The target was a bacterial FAS1-like dehydratase domain-containing protein.

Target sequence: MRNQVRARHSLDGGVGDSSERGIVRGGVVALISIDRKWIGQEFDVAEFKVSEKGILAFARACGETEPRFTDPSHPDFQAPPTFTSKYVSRRILPEAFPDLGARGFDAGKTVEVLGPLRPNDTLTARSKIADIYEKTGRSGPMIFIVHRMEFFNQDGQPVSIVDWRLVRQPDPE

Starting binder sequence: MSKDEKLVMSALEAMEEMIKSDPSSLLLFFKFRLKRILKKSKNKKIRKKAKKVIKLIQKKEKEQFGKDFILVFNV

In silico complex, binder last:
């Protein structure tokens, strides 16, 4: 039983001789069973207020030069496309999410822009697990967890989707 | 400092400002750029500021996430 558990002989059913996809554990180590129940479940909601000062600071940090990102008097003044990538949720993972140990790394963020973001907008960010999958590396299994933040403005309009890829490398047993 | 170095320093100062003034901002997005600055820059002031920004990011990540913290700057 690798990591996710359960075992190779359980449960829900486990009994049976059956196995589900991705049963976890040994082997190559035991293949880790990805619990699909986590995918799609919202686990955090946070709110953020966008300020002119915050937009200007982010633009400077990015090295932006276009006036629509750097000059508040520009008629289309707005946040740079990747602005929402700076935000993090209060929880990175659901509270009861399995503890896969401390080994891992952040594999970066991807931003999909859906609409503009301007001073004084208020964002609601909703976090869910968008995907969980496993790859085998030279050092054993790597579990990829995609934390998706979906951002909506004060009018309920989508602003962006930010996917944060987290990689866990379970301790060998 | 050259014009390019002044722009880099300005960007680092903006990152520090955001970390200190916005509790919701962790700047994880800039980790790659910070690593590149440290790899390429020979300017002592730039390297010192970049290291400071990295430490501020790491401290904030640890404070906010505790045991869910993921160390991105391996060193």
């Amino acid at each position: 039983m690798r990591n996710q558990v359960r075992a190779r002989h359980s449960l829900d059913g486990g009994v049976g001789d059956s196995s589900e996809r991705g049963i976890v554990r040994g082997g190559v180590v035991a293949l880790i069973s990805i619990d699909r129940k986590w995918i799609g479940q919202e686990f955090d909601v946070a709110e953020f207020k966008v300020s002119e000062k915050g937009i200007l600071a982010f633009a400077r940090a990015c090295g932006e030069t276009e006036p629509r990102f750097t000059d508040p008097s520009h008629p289309d003044f707005q946040a740079p496309p990747t602005f929402t990538s700076k935000y993090v949720s209060r929880r990175i993972l659901p509270e009861a999410f399995p503890d896969l140990g401390a080994r891992g790394f952040d594999a970066g963020k991807t931003v999909e822009v859906l609409g503009p973001l301007r001073p004084n907008d208020t964002l609601t960010a909703r976090s869910k697990i968008a995907d969980i999958y496993e790859k085998t590396g030279r050092s054993g299994p790597m579990i990829f967890i995609v934390h998706r933040m979906e951002f909506f403005n004060q009018d309920g309009q989508p602003v962006s989707i930010v996917d944060w890829r987290l990689v866990r490398q379970p301790d060998p047993e | 400092m050259s014009k390019d170095e002044k722009l880099v320093m300005s960007a680092l100062e903006a990152m520090e400002e955001m970390i200190k003034s916005d509790p919701s901002s962790l700047l994880l997005f800039f980790k790659f750029r910070l690593k590149r600055i440290l790899k390429k820059s020979k300017n002592k002031k730039i390297r010192k500021k970049a290291k400071k920004v990295i430490k501020l990011i790491q401290k904030k990540e640890k404070e906010q996430f505790g045991k869910d913290f993921i160390l991105v700057f391996n060193v």

All structures and binding effects were predicted from computer models, and none was measured.

In trial 1, carrying L to I at position 28 and F to S at position 30, the binder was predicted to bind worse than the starting sequence, which remained the working design. In its second helix, I28 kept the contact with target W164 and added K109. Binder F30 had rested against target F58, A61 and C62, whereas serine made no lasting contact, probably leaving that hydrophobic patch uncovered.

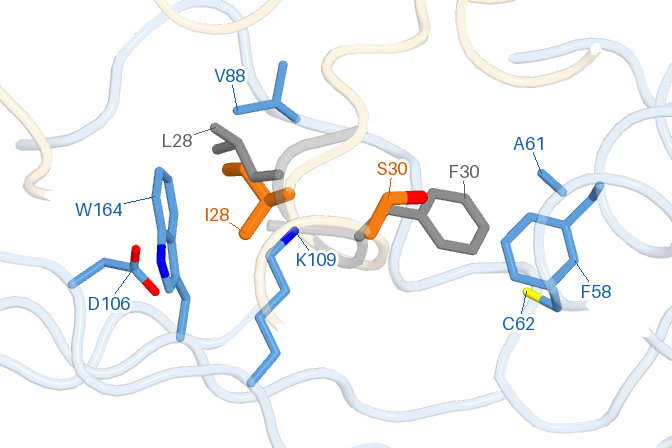
The changes L to I at position 28 and F to S at position 30 near target F58, A61, C62 and W164, with old side chains gray, new ones orange and target residues blue. Here and below, any dashes link polar atoms that lie close in one sampled model; the text goes by what most predictions agree on, which may be fewer bonds.

When trial 2 applied S to W at position 10 and F to N at position 29, binding was expected to weaken greatly. In the binder's first helix, W10 kept the backbone hydrogen bond to target R60 but lost the one from serine's hydroxyl. Binder N29 lay against target S85 and K86, where the aromatic ring had covered T82 and S85. The binder shifted and lost its salt bridges to target R60 and D106.

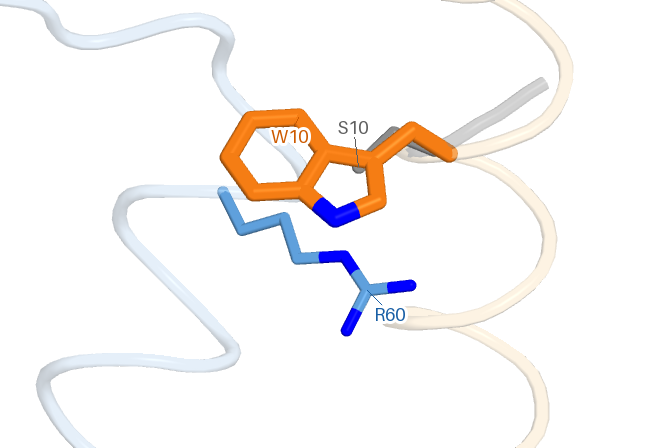
The change S to W at position 10, beside target R60.

The trial 3 variant, with M to Q at position 15 and F to Q at position 30, had far lower predicted affinity than the working design. Binder M15, in the first helix, and F30 had both touched target A61. Polar amides may have suited that nonpolar surface poorly, but the variant could not be placed reliably, so its contacts were unknown.

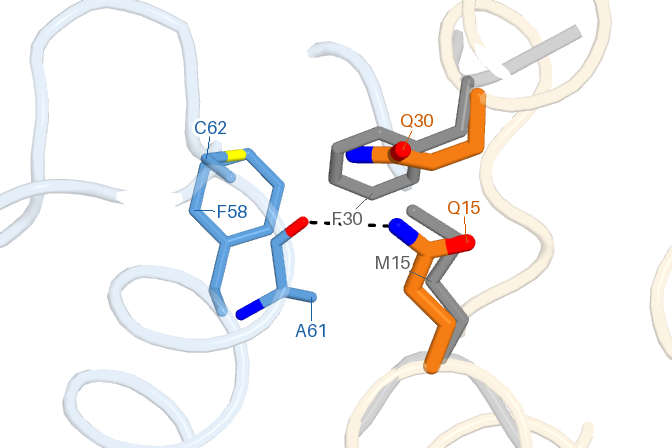
The changes M to Q at position 15 and F to Q at position 30, with target F58, A61 and C62.

Carrying M to V at position 15 and F to M at position 65, the trial 4 binder was modelled as binding worse. Its V15 still reached target A61. Binder F65, in the third helix, had covered target V88 and I92, while methionine only grazed D106 and L166 in a shifted pose. Losing that hydrophobic contact was a plausible cost.

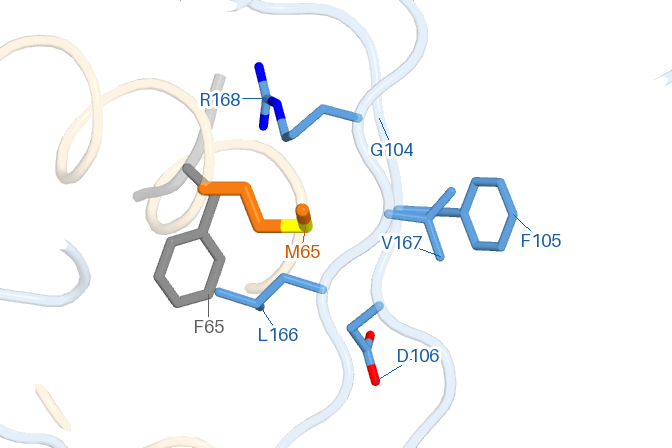
The change F to M at position 65 near target D106 and L166, with the old binder laid onto the new pose.

When trial 5 introduced M to F at position 18 and F to W at position 65, predicted binding weakened sharply. In the binder's first helix, F18 retained target A57 and F58 and added K86, while binder W65 stayed on target V88 and I92. Contacts elsewhere were rearranged, with losses at target F48, A61 and S85, suggesting that the larger rings disturbed the surrounding fit.

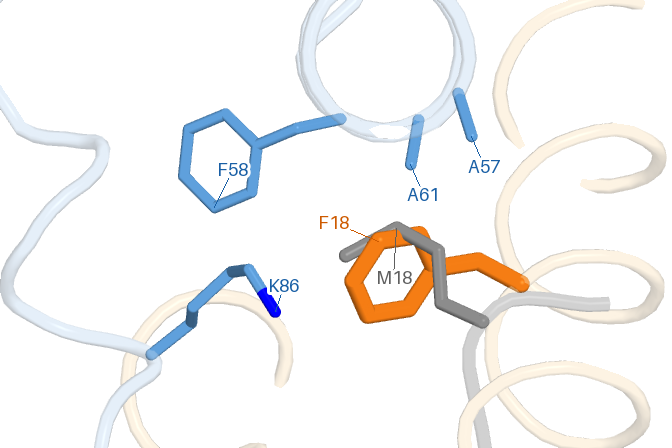
The change M to F at position 18, with target A57, F58, A61 and K86.

For the trial 6 variant, A to V at position 11 and A to S at position 14, computed affinity was far lower. Both sites lay in the binder's first helix. Valine kept target A61, but serine touched only target R60, where alanine had also met A61. Binder S10 lost its backbone hydrogen bond to target R60. This close-fitting face may have had little tolerance for branching at position 11 or a hydroxyl at 14.

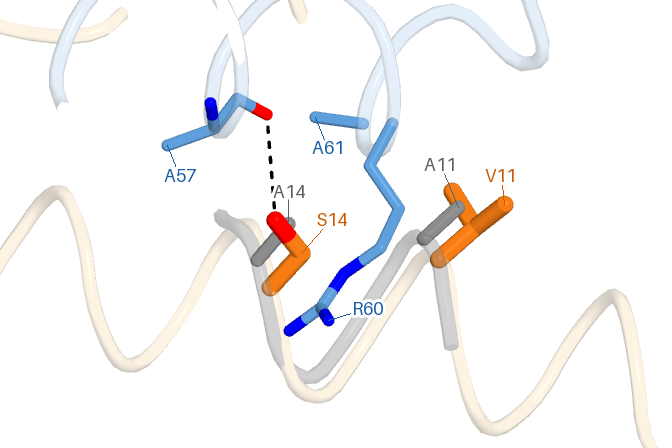
The changes A to V at position 11 and A to S at position 14, with target A57, R60 and A61.

With E to Q at position 13 and L to R at position 27, the trial 7 binder was predicted to bind far worse. Before and after, position 13 in the first helix only brushed target R60, and position 27 in the following loop only brushed K86. Binder F30 lost target C62, but the contacts did not explain so large a drop.

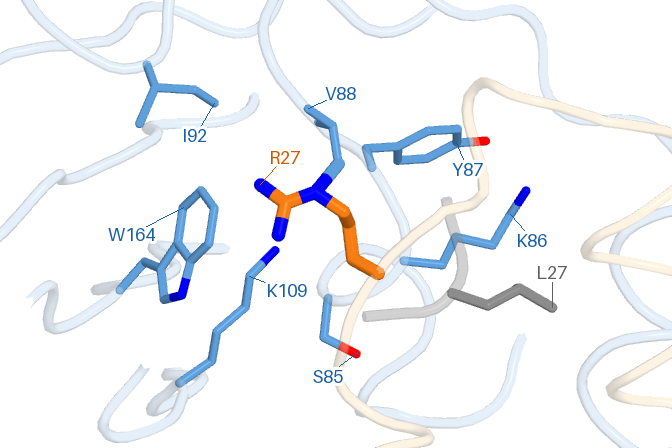
The change L to R at position 27, near target K86, V88 and W164.

When D to Q at position 22 and F to M at position 65 were applied in trial 8, binding was expected to weaken. Neutral glutamine gave up the salt bridge from the binder's loop to target K86, and methionine left target V88 and I92 without finding a stable partner. The backbone hydrogen bond between binder L26 and target K86 also disappeared. Either change could have been responsible.

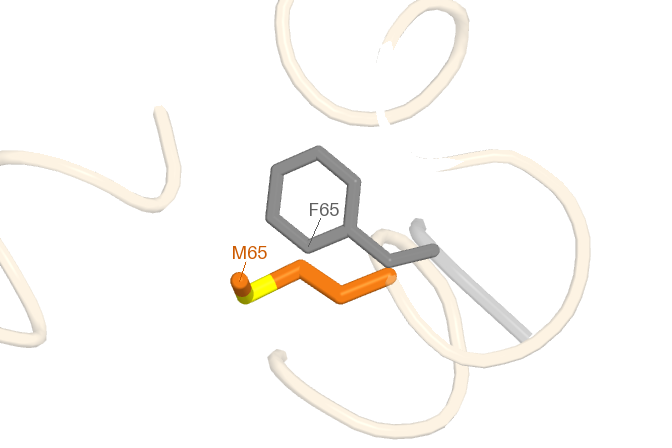
The change F to M at position 65, with the old binder laid onto the new pose and no target residue near enough to draw.

The trial 9 variant, E to L at position 17 and R to N at position 33, had lower predicted affinity. In the binder's first helix, E17 had formed a salt bridge with target R60, and in its second, R33 had hydrogen-bonded to the backbone of target A61 and C62. Neither replacement held a contact, leucine lacking the charge and asparagine presumably the reach. Binder E13 paired with target R60 instead, apparently without making up the loss.

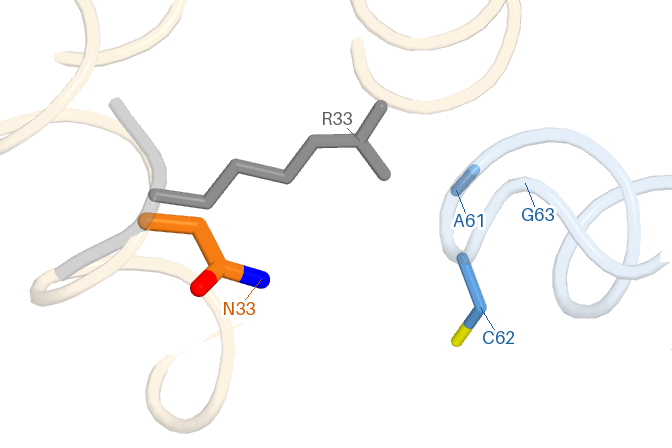
The change R to N at position 33, with target A61, C62 and G63.

Carrying L to F at position 7 and M to I at position 18, the trial 10 binder was predicted to bind better, and it became the working design. In its first helix, L7 had made no lasting contact, whereas F7 lay against target G63 and T65. Binder I18 preserved the contacts with target A57 and F58, and binder S25 gained target K86. The ring probably extended the interface, although neither change was tested alone.

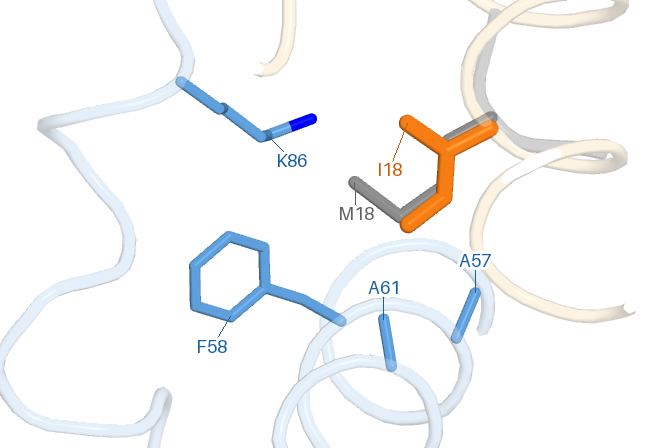
The change M to I at position 18, with target A57, F58, A61 and K86.

When trial 11 added A to S at position 11 and F to N at position 65, modelled binding weakened greatly. Serine exchanged alanine's nonpolar contact with target A61 for hydrogen bonds to the backbone of R60 and A61. Asparagine only skimmed target I92, which phenylalanine had covered along with V88. The lost hydrophobic contact may have outweighed any gain from hydrogen bonding.

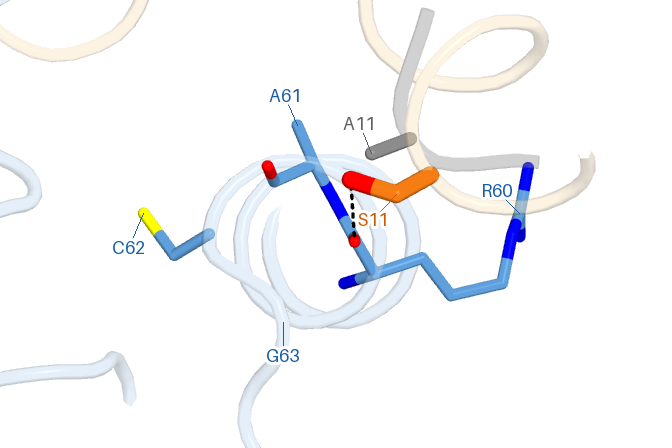
The change A to S at position 11, with target R60, A61, C62 and G63.

For the trial 12 variant, M to I at position 15 and F to I at position 29, predicted affinity was similar to the working design's, and neither change was kept. Binder I15 maintained the contact with target A61, while binder I29 met target F58 and S85 in place of T82 and S85. Both sites seemed able to accept another sizeable hydrophobic side chain.

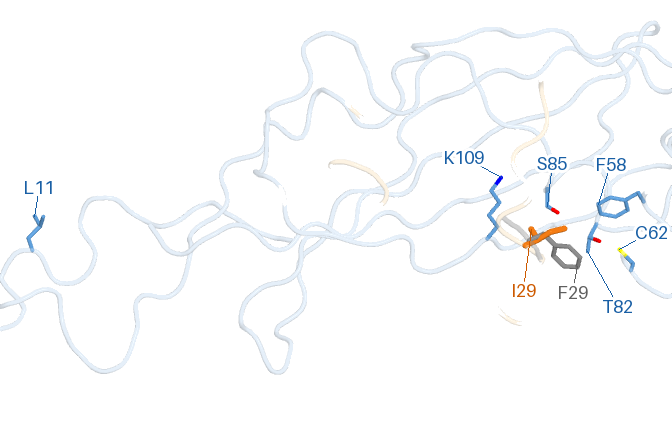
The change F to I at position 29, near target F58, T82 and S85.

Bearing A to S at position 11 and Q to I at position 64, the trial 13 binder was predicted to bind better, and both changes entered the working design. Serine kept alanine's contact with target A61 and hydrogen-bonded to the backbone of R60. In the third helix, glutamine had only grazed target V88 and S89, whereas isoleucine settled against V88 and I92. The pose shifted, bringing binder F65 onto target W164 and binder F69 onto target G104. Since the same serine had appeared in trial 11, the differing outcomes probably reflected the hydrophobic side chains at positions 64 and 65.

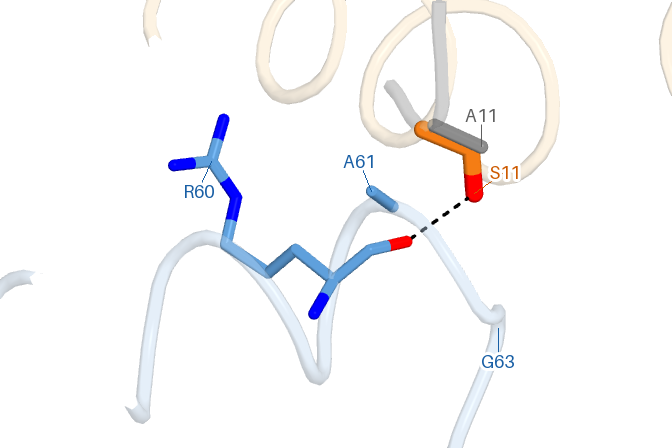
The change A to S at position 11, with target R60, A61 and G63.

When trial 14 applied S to T at position 24 and D to G at position 68, binding was expected to weaken. Both sites lay in binder loops. Threonine still touched target F48 but lost serine's backbone hydrogen bond with V88. Position 68 remained at the fringe, near target A102, where glycine may have made the loop more flexible.

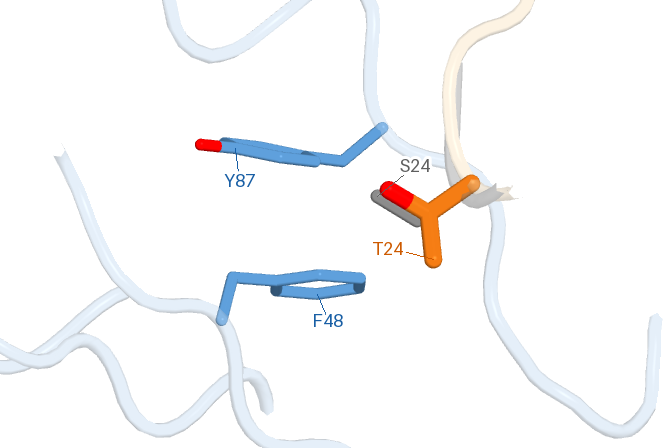
The change S to T at position 24, with target F48 and Y87.

The trial 15 variant, M to I at position 15 and I to F at position 18, had far lower computed affinity. Binder I15 stayed on target A61, but the new ring traded target F58 for K86. The binder moved, and its E17 lost the salt bridge to target R60. Because I15 had been tolerated in trial 12 and F18 had accompanied the drop in trial 5, excess bulk at position 18 was the likelier cause.

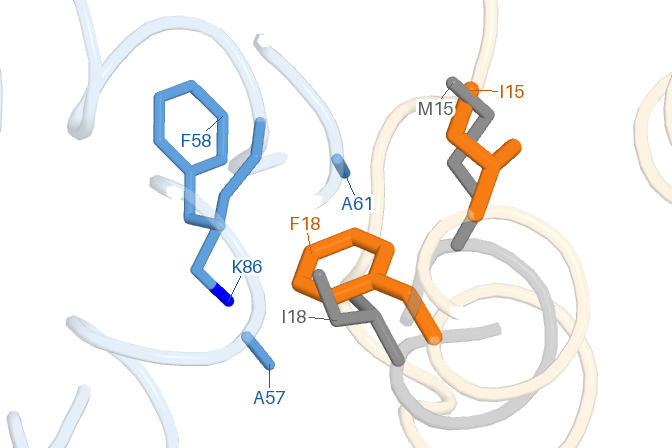
The changes M to I at position 15 and I to F at position 18, with target A57, F58, A61 and K86.

Carrying S to T at position 24 and F to L at position 32, the trial 16 binder was predicted to bind worse. This time threonine kept both the contact with target F48 and the backbone hydrogen bond with V88. In the second helix, leucine lost phenylalanine's faint touch on target Q4 and V5. These small differences did not readily explain the result, though threonine had also been present in trial 14.

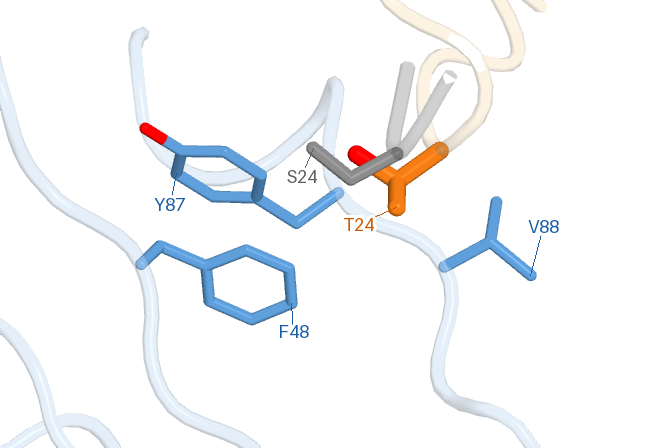
The change S to T at position 24, with target F48, Y87 and V88.

When trial 17 introduced A to M at position 14 and F to D at position 29, predicted binding weakened sharply. Methionine kept target R60 and A61 and added A57, but the pose shifted, separating binder E17 from target R60 and binder I18 from target F58. Binder F29 had by then been nestled among target V5, R6, A7, T82, S85 and K109, whereas aspartate only hydrogen-bonded to S85 and touched K109. Crowding at position 14 and charge at 29 were both plausible costs.

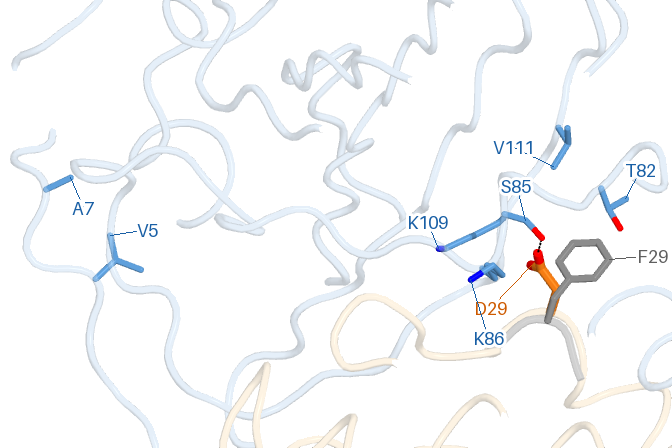
The change F to D at position 29, near target V5, A7, T82, S85 and K109.

The best design overall came from trial 13 and was predicted to bind far better than the start, with a confidently modelled interface. It carried L to F at position 7, A to S at position 11, M to I at position 18 and Q to I at position 64.

Final binder sequence: MSKDEKFVMSSLEAMEEIIKSDPSSLLLFFKFRLKRILKKSKNKKIRKKAKKVIKLIQKKEKEIFGKDFILVFNV

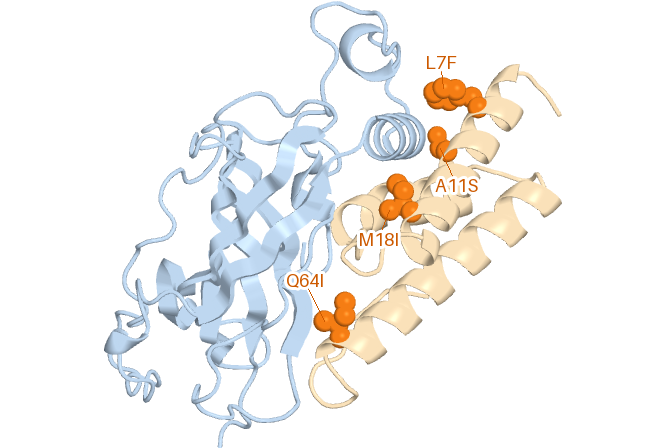
The whole final complex, with the target pale blue, the binder pale orange and side chains that differ from the start as orange spheres.

The predictions favored hydrophobic cover on several target surfaces, although the paired changes left individual contributions uncertain. Target A57, F58, A61 and C62 were best met by a small binder residue at position 14, methionine or isoleucine at 15 and 18, and phenylalanine at 30, with binder F7 extending the interface to target G63 and T65. Phenylalanine or isoleucine suited position 29, beside target S85. Binder L26, L28, I64 and F65 together covered target V88, I92 and W164.

Around these surfaces, the favored design kept salt bridges from binder E17, D22 and K31 to target R60, K86 and D106, respectively. Binder S10, S11 and R33 supplied hydrogen bonds to target R60 or A61, and the loop backbone at binder S24 and L26 paired with target V88 and K86. The predictions argued against polar replacements at binder positions 29, 30 and 65, an aromatic ring at 18, methionine at 65, threonine at 24, anything larger than alanine at 14, and giving up the charged contacts.